Swapping residues in a minibinder against a NIPSNAP protein

The target is a NIPSNAP protein from Mycobacteriales.

Target sequence: MLGERAAVGPGRPGTVSRWAGTARRDRRGRAYRRWMDDVKVYVIDTVVTKPGRGKDFVDAYLRDYAPGARERGMVLERVVVSPPMWLTGESNTVTATWALDGAAGWWAMTWRGRGDEAVRRWWADAAKFVVERTRSTAAAVADIERLADV

Starting minibinder: MEEYLKKLKEEVLAALPEEFREIQKPHFEEVIDIKKQVKKEGKVTVDGRELTPEQTKVVKDMIVKKLLKAKTPLQFAKEATLIAMYVMQQLGI

Predicted complex (target, then binder):
């Protein structure tokens, strides 16, 4: 509905606002707080290692990357290796799943990581083990439905 | 244009619960910059890394269909955060 420019207009919680509906604001405020503080945000590293380097990558990741990640608020939930064996002449795929408490936890972790030269250096150094990597940001399916309440 | 977005950012921040304002502020500035880049150049670059044209189209859709259609300041903050999450994911940041 484009007809109400008010739909995109200013919000003023100390003053009159077209966004201010008491019951709606209370419900949206509670949903926003849940999303910011409670809804788990997952950060998932998926790494294709160089042939024969799967174990080397995992050992380095847990020794050199994980402690800093924990200091930034990340909780390591699992690390899995595919196939479930260390290949000697082929690449492994390693998937590490981290959890953060809410979008606020994700923001705090993200800004600390982007400002941290050690994080940049870790990934630069890790390239000796890595063919390619991606990082995904995710939430549980049930929590996606709850985001509509915000 | 740019004054409108800065004013909107400030109004959204003022509407947030106080404990979330400092966390959200730099992200809003980044998302506003992303929006400007999409409109002005049709490209998005963050930390020296550029989205593909396909990824840029996704960001444009998120801006047009979600961010700019937000009906509350909290909804606007949520959509801005989701755009940032998408962009950082695609750029490996």
């Amino acid at each position: 509905m484009l007809g109400e420019r008010a739909a995109v207009g200013p919000g003023r919680p100390g003053t009159v606002s077209r966004w201010a509906g008491t019951a709606r604001r209370d419900r949206r405020g509670r949903a926003y707080r849940r999303w910011m503080d409670d809804v788990k945000v997952y950060v998932i590293d998926t790494v294709v290692t160089k042939p024969g380097r799967g174990k080397d990558f995992v050992d380095a990741y847990l020794r050199d990357y994980a402690p800093g990640a924990r200091e930034r608020g990340m909780v390591l939930e699992r690390v899995v290796v595919s196939p479930p064996m260390w290949l000697t002449g082929e690449s492994n795929t390693v998937t590490a799943t981290w959890a953060l408490d809410g979008a606020a936890g994700w923001w705090a972790m993200t800004w600390r990581g982007r400002g941290d030269e050690a994080v940049r250096r870790w990934w630069a150094d890790a390239a000796k083990f890595v063919v390619e990597r991606t990082r995904s940001t995710a939430a549980a399916v049930a929590d996606i439905e709850r985001l509509a309440d915000v | 244009m740019e004054e409108y977005l800065k004013k909107l950012k400030e109004e959204v921040l003022a509407a947030l619960p106080e404990e979330f304002r400092e966390i959200q502020k730099p992200h809003f500035e980044e998302v506003i910059d992303i929006k400007k880049q999409v409109k002005k150049e049709g490209k998005v670059t963050v930390d020296g890394r550029e989205l593909t044209p396909e990824q840029t189209k996704v960001v444009k859709d998120m801006i047009v269909k979600k961010l700019l259609k937000a009906k509350t300041p909290l909804q606007f903050a949520k959509e801005a955060t989701l755009i940032a999450m998408y962009v950082m994911q695609q750029l490996g940041i």

All structures and binding outcomes here are computational estimates, and none has been measured.

Round 1 makes the swaps E19N, M85G and Q89W in the starting binder, our first parent. E19 forms a salt bridge with target R33, and M85 rests against target V41, W106 and T137. Q89 lies on target S136 and hydrogen-bonds to the backbone of T137. The variant scores far below the parent. The tryptophan reaches target W106, R135 and T137, but the hydrogen bond and salt bridge are gone. Glycine probably leaves a hollow and loosens the binder's fourth helix as well.

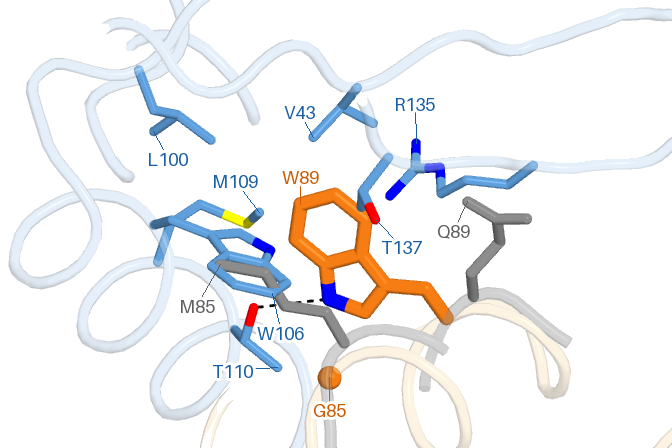
Q89W and M85G near target W106, R135 and T137, with the old binder laid onto the new pose, old side chains gray, new ones orange and target residues blue. Only one of the repeated predictions is pictured each time, with dashes for its possible hydrogen bonds; some don't hold up in repeat predictions, and the text doesn't count them.

Round 2 tries F20E and Q24L in the binder's second helix. F20 sits among target Y32, R33, M36, D37 and A104, while Q24 hydrogen-bonds to that same Y32. Computed binding goes down, and the parent stays. In a shifted pose, E20 lies against target W19 and L24 against target W107. A carboxylate is probably unwelcome beside the target's D37, though the lost hydrogen bond may also count.

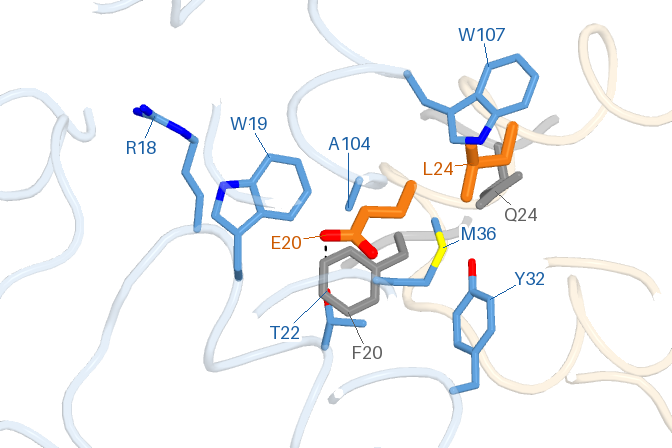
F20E and Q24L with target W19, Y32, M36, A104 and W107.

Round 3 combines F20K, H27M and L82A. F20 occupies the patch around target D37, H27 touches target W107 and W111, and L82 only grazes target W35. The result is a large predicted gain, and all three swaps enter the parent. K20 forms a salt bridge with target D37, M27 stays on W107 alone, and A82 has no lasting contact. As the binder shifts, its I23 gains a backbone hydrogen bond to target W107 and its E19 loses the bridge to target R33. Pairing with D37 would explain why lysine fares better than glutamate here, but the three swaps cannot be separated.

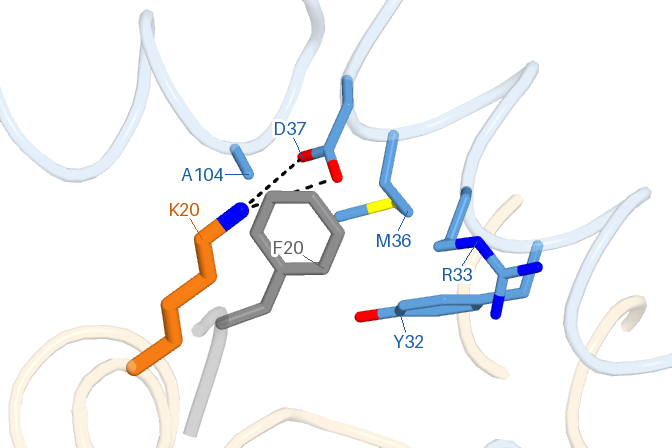
F20K among target Y32, R33, M36, D37 and A104.

In round 4 the swaps are P26K and M85Y. P26 leans on target W111, and M85 fits among target V41, A103, W106 and T137. This pair comes out far behind in the prediction. Both new residues keep the same neighbours, but the pose moves and binder Q24 loses its hold on target A104. Perhaps a rigid tyrosine ring fits poorly where methionine can bend; the contacts alone do not settle it.

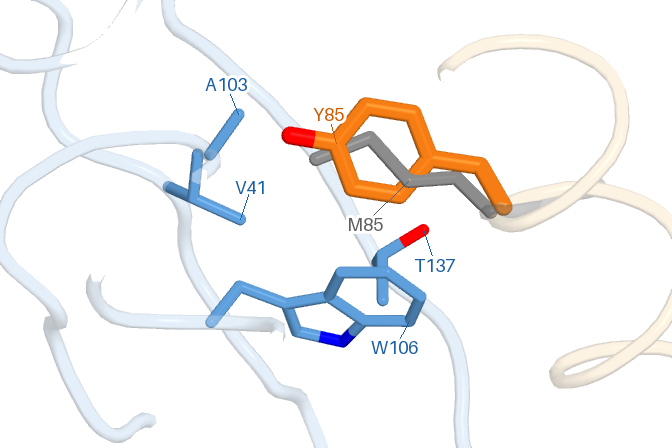
M85Y with target V41, A103, W106 and T137.

Round 5 brings A15F and Q24M. A15, in the first helix, has no regular partner, while Q24 touches target A104 and hydrogen-bonds to its backbone. Computed binding goes up, and both swaps are carried forward. F15 lies over target G29 and R33, with a backbone hydrogen bond to the latter, and M24 nestles among target M36, A104 and W107. The added nonpolar contact at these two sites plausibly outweighs the glutamine's lost hydrogen bond.

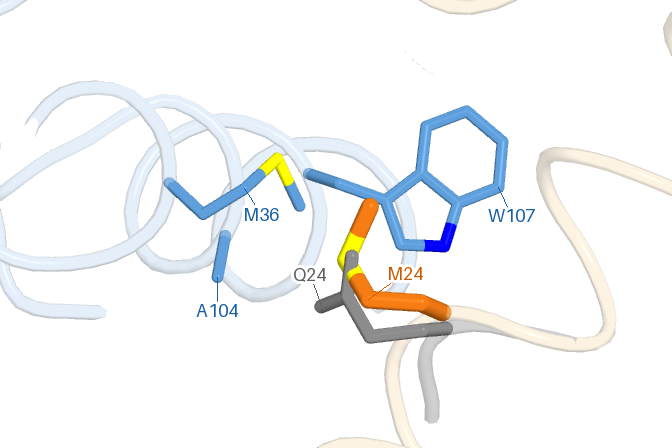
Q24M with target M36, A104 and W107, the old binder laid onto the new pose.

Round 6 tests M27I and P73Y. M27 rests on target W107, and P73 has no settled contact in this parent. The pair is predicted to be severely damaging. I27 touches both target W107 and W111, Y73 finds no partner, and the binder adopts a different pose. Isoleucine branches close to the backbone and may fit this helical site less readily than methionine, although the tyrosine could also disturb the binder's fold.

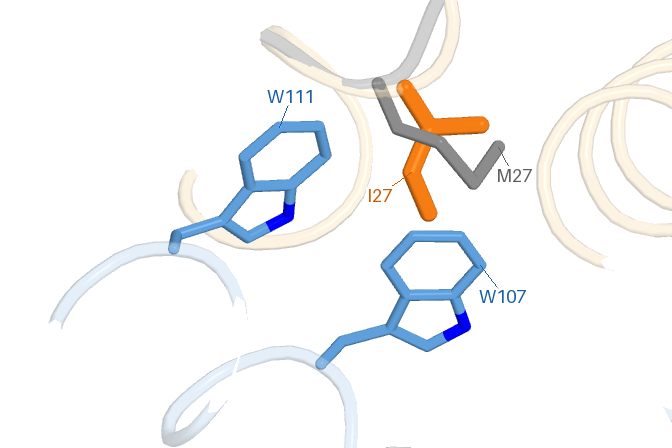
M27I beside target W107 and W111, the old binder laid onto the new pose.

Round 7 pairs M27V with E30Q, changing the methionine on target W107 and a glutamate that forms a salt bridge with target R114. The predicted loss is large. V27 contacts target W107 and W111, as isoleucine does, while Q30 merely brushes those rings and R114. Binder I23 also loses its backbone hydrogen bond. The missing charge and the branched side chain are both plausible causes.

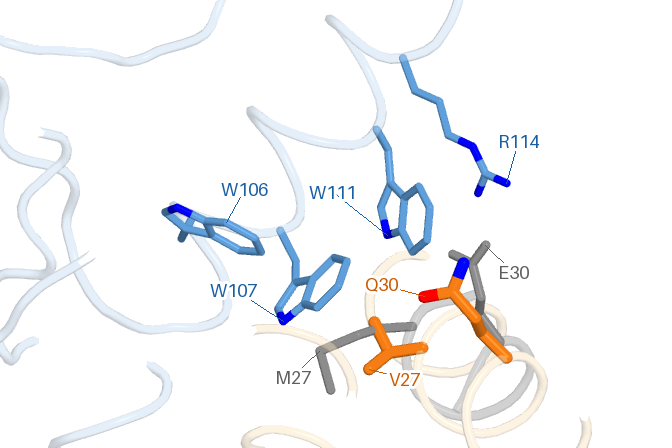
M27V and E30Q with target W106, W107, W111 and R114.

Round 8 introduces P26F and T72I. P26 touches target W111, whereas T72 sits in a loop with no firm contact. The variant scores below the parent. F26 spreads across target W107, T110, W111 and R114, and I72 reaches target V150. However, the binder moves, losing the I23 hydrogen bond and the contacts of M24 with target A104 and A77 with target Y32. The new packing seems not to repay what it displaces.

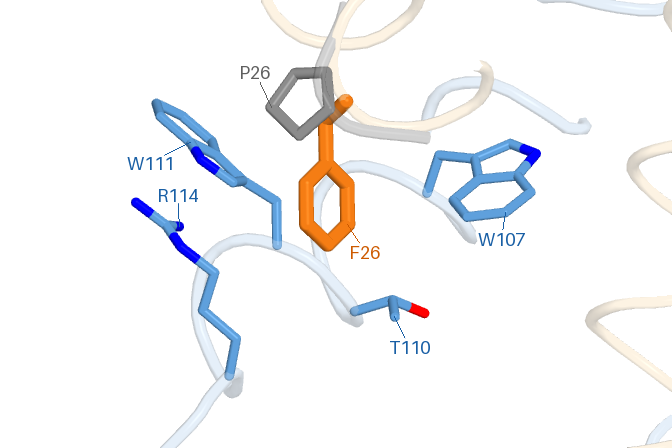
P26F with target W107, T110, W111 and R114.

Round 9 makes E11K and T72L, at two binder positions that do not consistently touch the target. Computed binding drops sharply. The variant has no reliable pose, so there are no new contacts to read and the cause remains open.

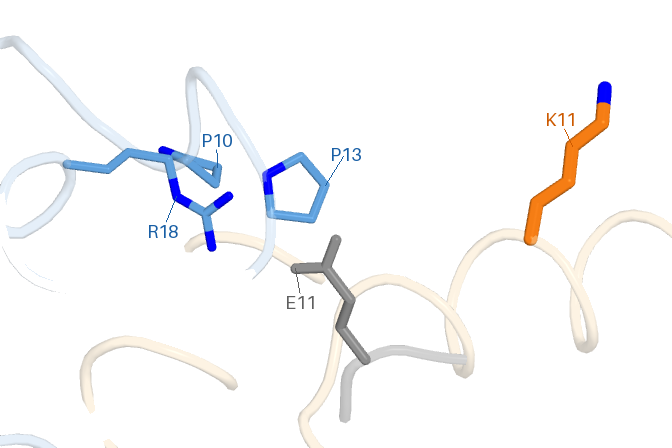
E11K near target P10, P13 and R18, the variant laid onto the earlier design's pose.

Round 10 turns to E30Y and Q75W. E30 pairs with target R114, and Q75 just skims target V150. The design falls far behind in the prediction. Y30 lies against target W111 with no salt bridge, and W75 makes only glancing contact with target Y32. Together with round 7, this suggests that a negative charge matters at binder position 30, though neither round changes it alone.

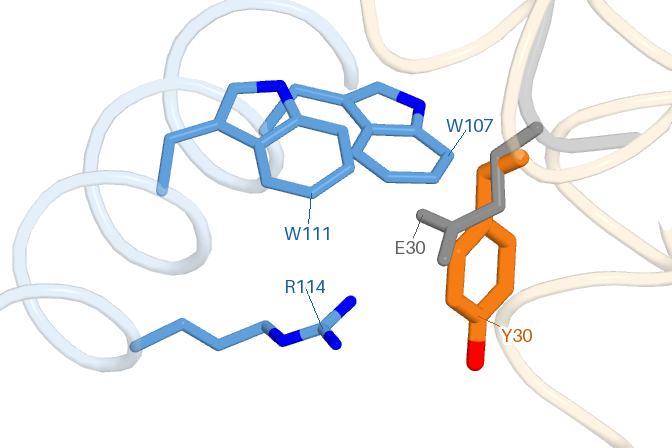
E30Y with target W107, W111 and R114.

Round 11 combines K7I, Q89Y and G92D. K7 has no target partner, Q89 holds target S136 and the backbone of T137, and G92 is just within reach of target R133. A large predicted loss follows. D92 gains a salt bridge with that arginine, and I7 remains unengaged. Y89 keeps the S136 contact but lacks the hydrogen bond, and binder M85 loses touch with T137. As in round 1, an aromatic ring appears to be a poor substitute for the glutamine's amide.

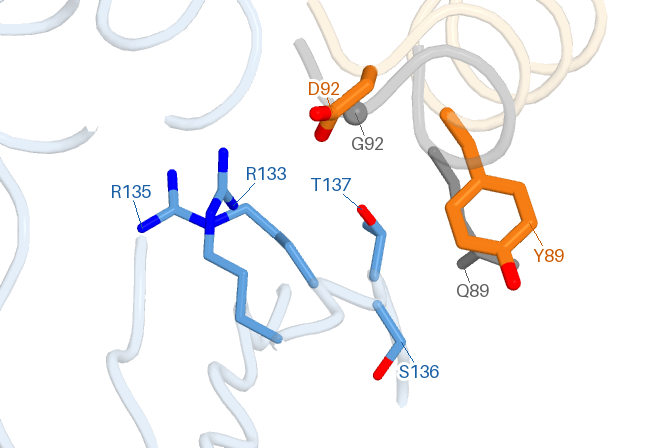
Q89Y and G92D along target R133, R135, S136 and T137.

Round 12 tries I23M and F28W. I23 lies on target A108 and makes its backbone hydrogen bond to W107, while binder F28 grazes target Y32. The variant scores far below the parent. M23 trades both interactions for contact with target A104, and W28 has no lasting partner. Either swap could be reseating the second helix, the tryptophan perhaps by crowding the binder's own interior.

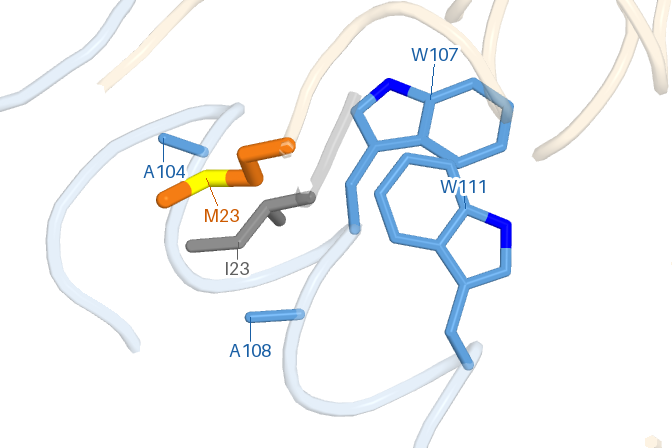
I23M with target A104, W107, A108 and W111.

In round 13 the swaps are K35R and I93M. Binder K35 makes no regular target contact, and the terminal I93 lies against target R114. They are predicted to be advantageous, and both join the parent. R35 remains unengaged and M93 stays on R114, while binder M88 exchanges target W107 for T110. A more flexible terminal side chain may let this corner settle, but such modest changes do not clearly explain the gain.

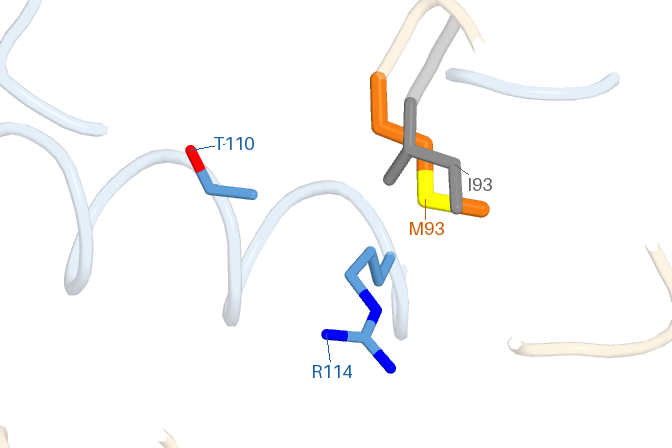
I93M beside target T110 and R114.

Round 14 tests A14G and P17L, neither position having a steady partner in the parent. Computed binding goes down. G14 still touches nothing consistently, L17 only brushes target R33, and binder F15 no longer packs against that arginine. Adding glycine and removing proline may loosen the backbone that presents F15.

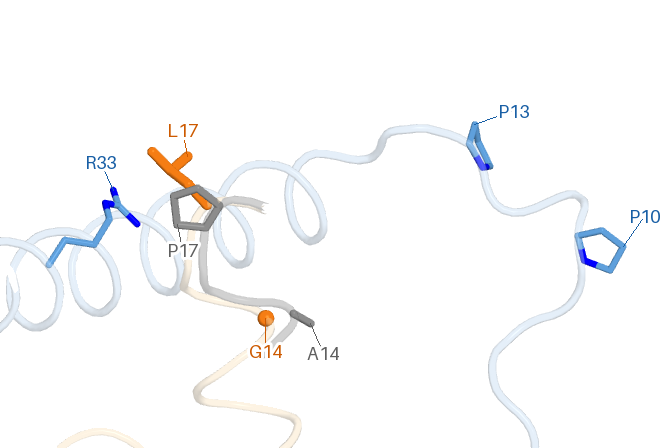
P17L and A14G with target P10, P13 and R33.

Round 15 makes A14E, M27F and M93I. A14 has no partner, M27 sits on target W107, and M93 lies on target R114. The set comes out far behind in the prediction. F27 and I93 keep those neighbours and E14 finds none, but binder F15 loses its packing against target G29 and R33, and K78 loses its hydrogen bond to the backbone of target V150. A stiff ring at position 27 may unsettle the fit, though the other two swaps could share the blame.

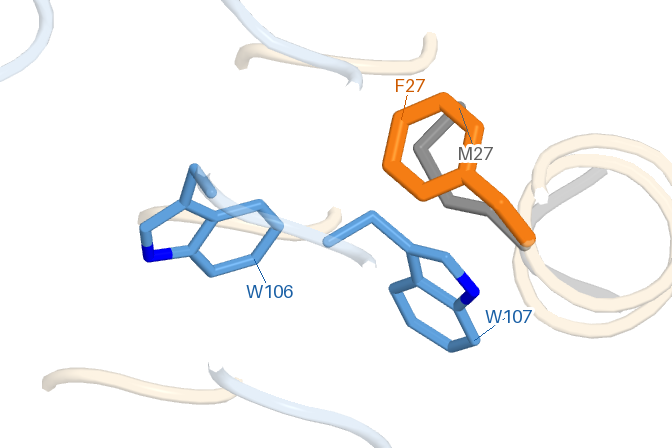
M27F beside target W106 and W107.

The best design overall comes from round 13 and carries A15F, F20K, Q24M, H27M, K35R, L82A and I93M. It scores far above the starting binder, and its interface is predicted with confidence.

Final sequence: MEEYLKKLKEEVLAFLPEEKREIMKPMFEEVIDIRKQVKKEGKVTVDGRELTPEQTKVVKDMIVKKLLKAKTPLQFAKEATAIAMYVMQQLGM

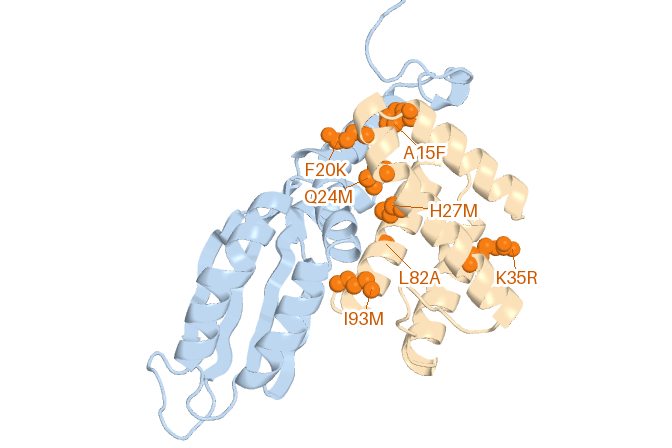
The whole final complex, with the target pale blue, the binder pale orange and side chains that differ from the start as orange spheres.

Against this target, the predictions favor pliable nonpolar side chains around the target's W106 and W107. The binder supplies methionines at 24 and 27 in its second helix and at 85 and 88 in its fourth. Binder I23 on target A108, F15 on target G29 and R33, and L74 and A77 on target Y32 extend that surface. Around it they favor matched polar groups: lysine at 20 for target D37, acids at 30 and 47 for target R114, and K78 and Q89 to hydrogen-bond to the target backbone at V150 and T137.

They disfavor designs with an acid at binder position 20, a branched or aromatic residue at 27, no charge at 30, glycine or tyrosine at 85, or an aromatic ring at 89. Each of these preferences is an inference, since every round changes several residues at once. More broadly, the predictions tend to favor keeping the hydrogen bonds at 23 and 89 over adding bulk that disrupts them.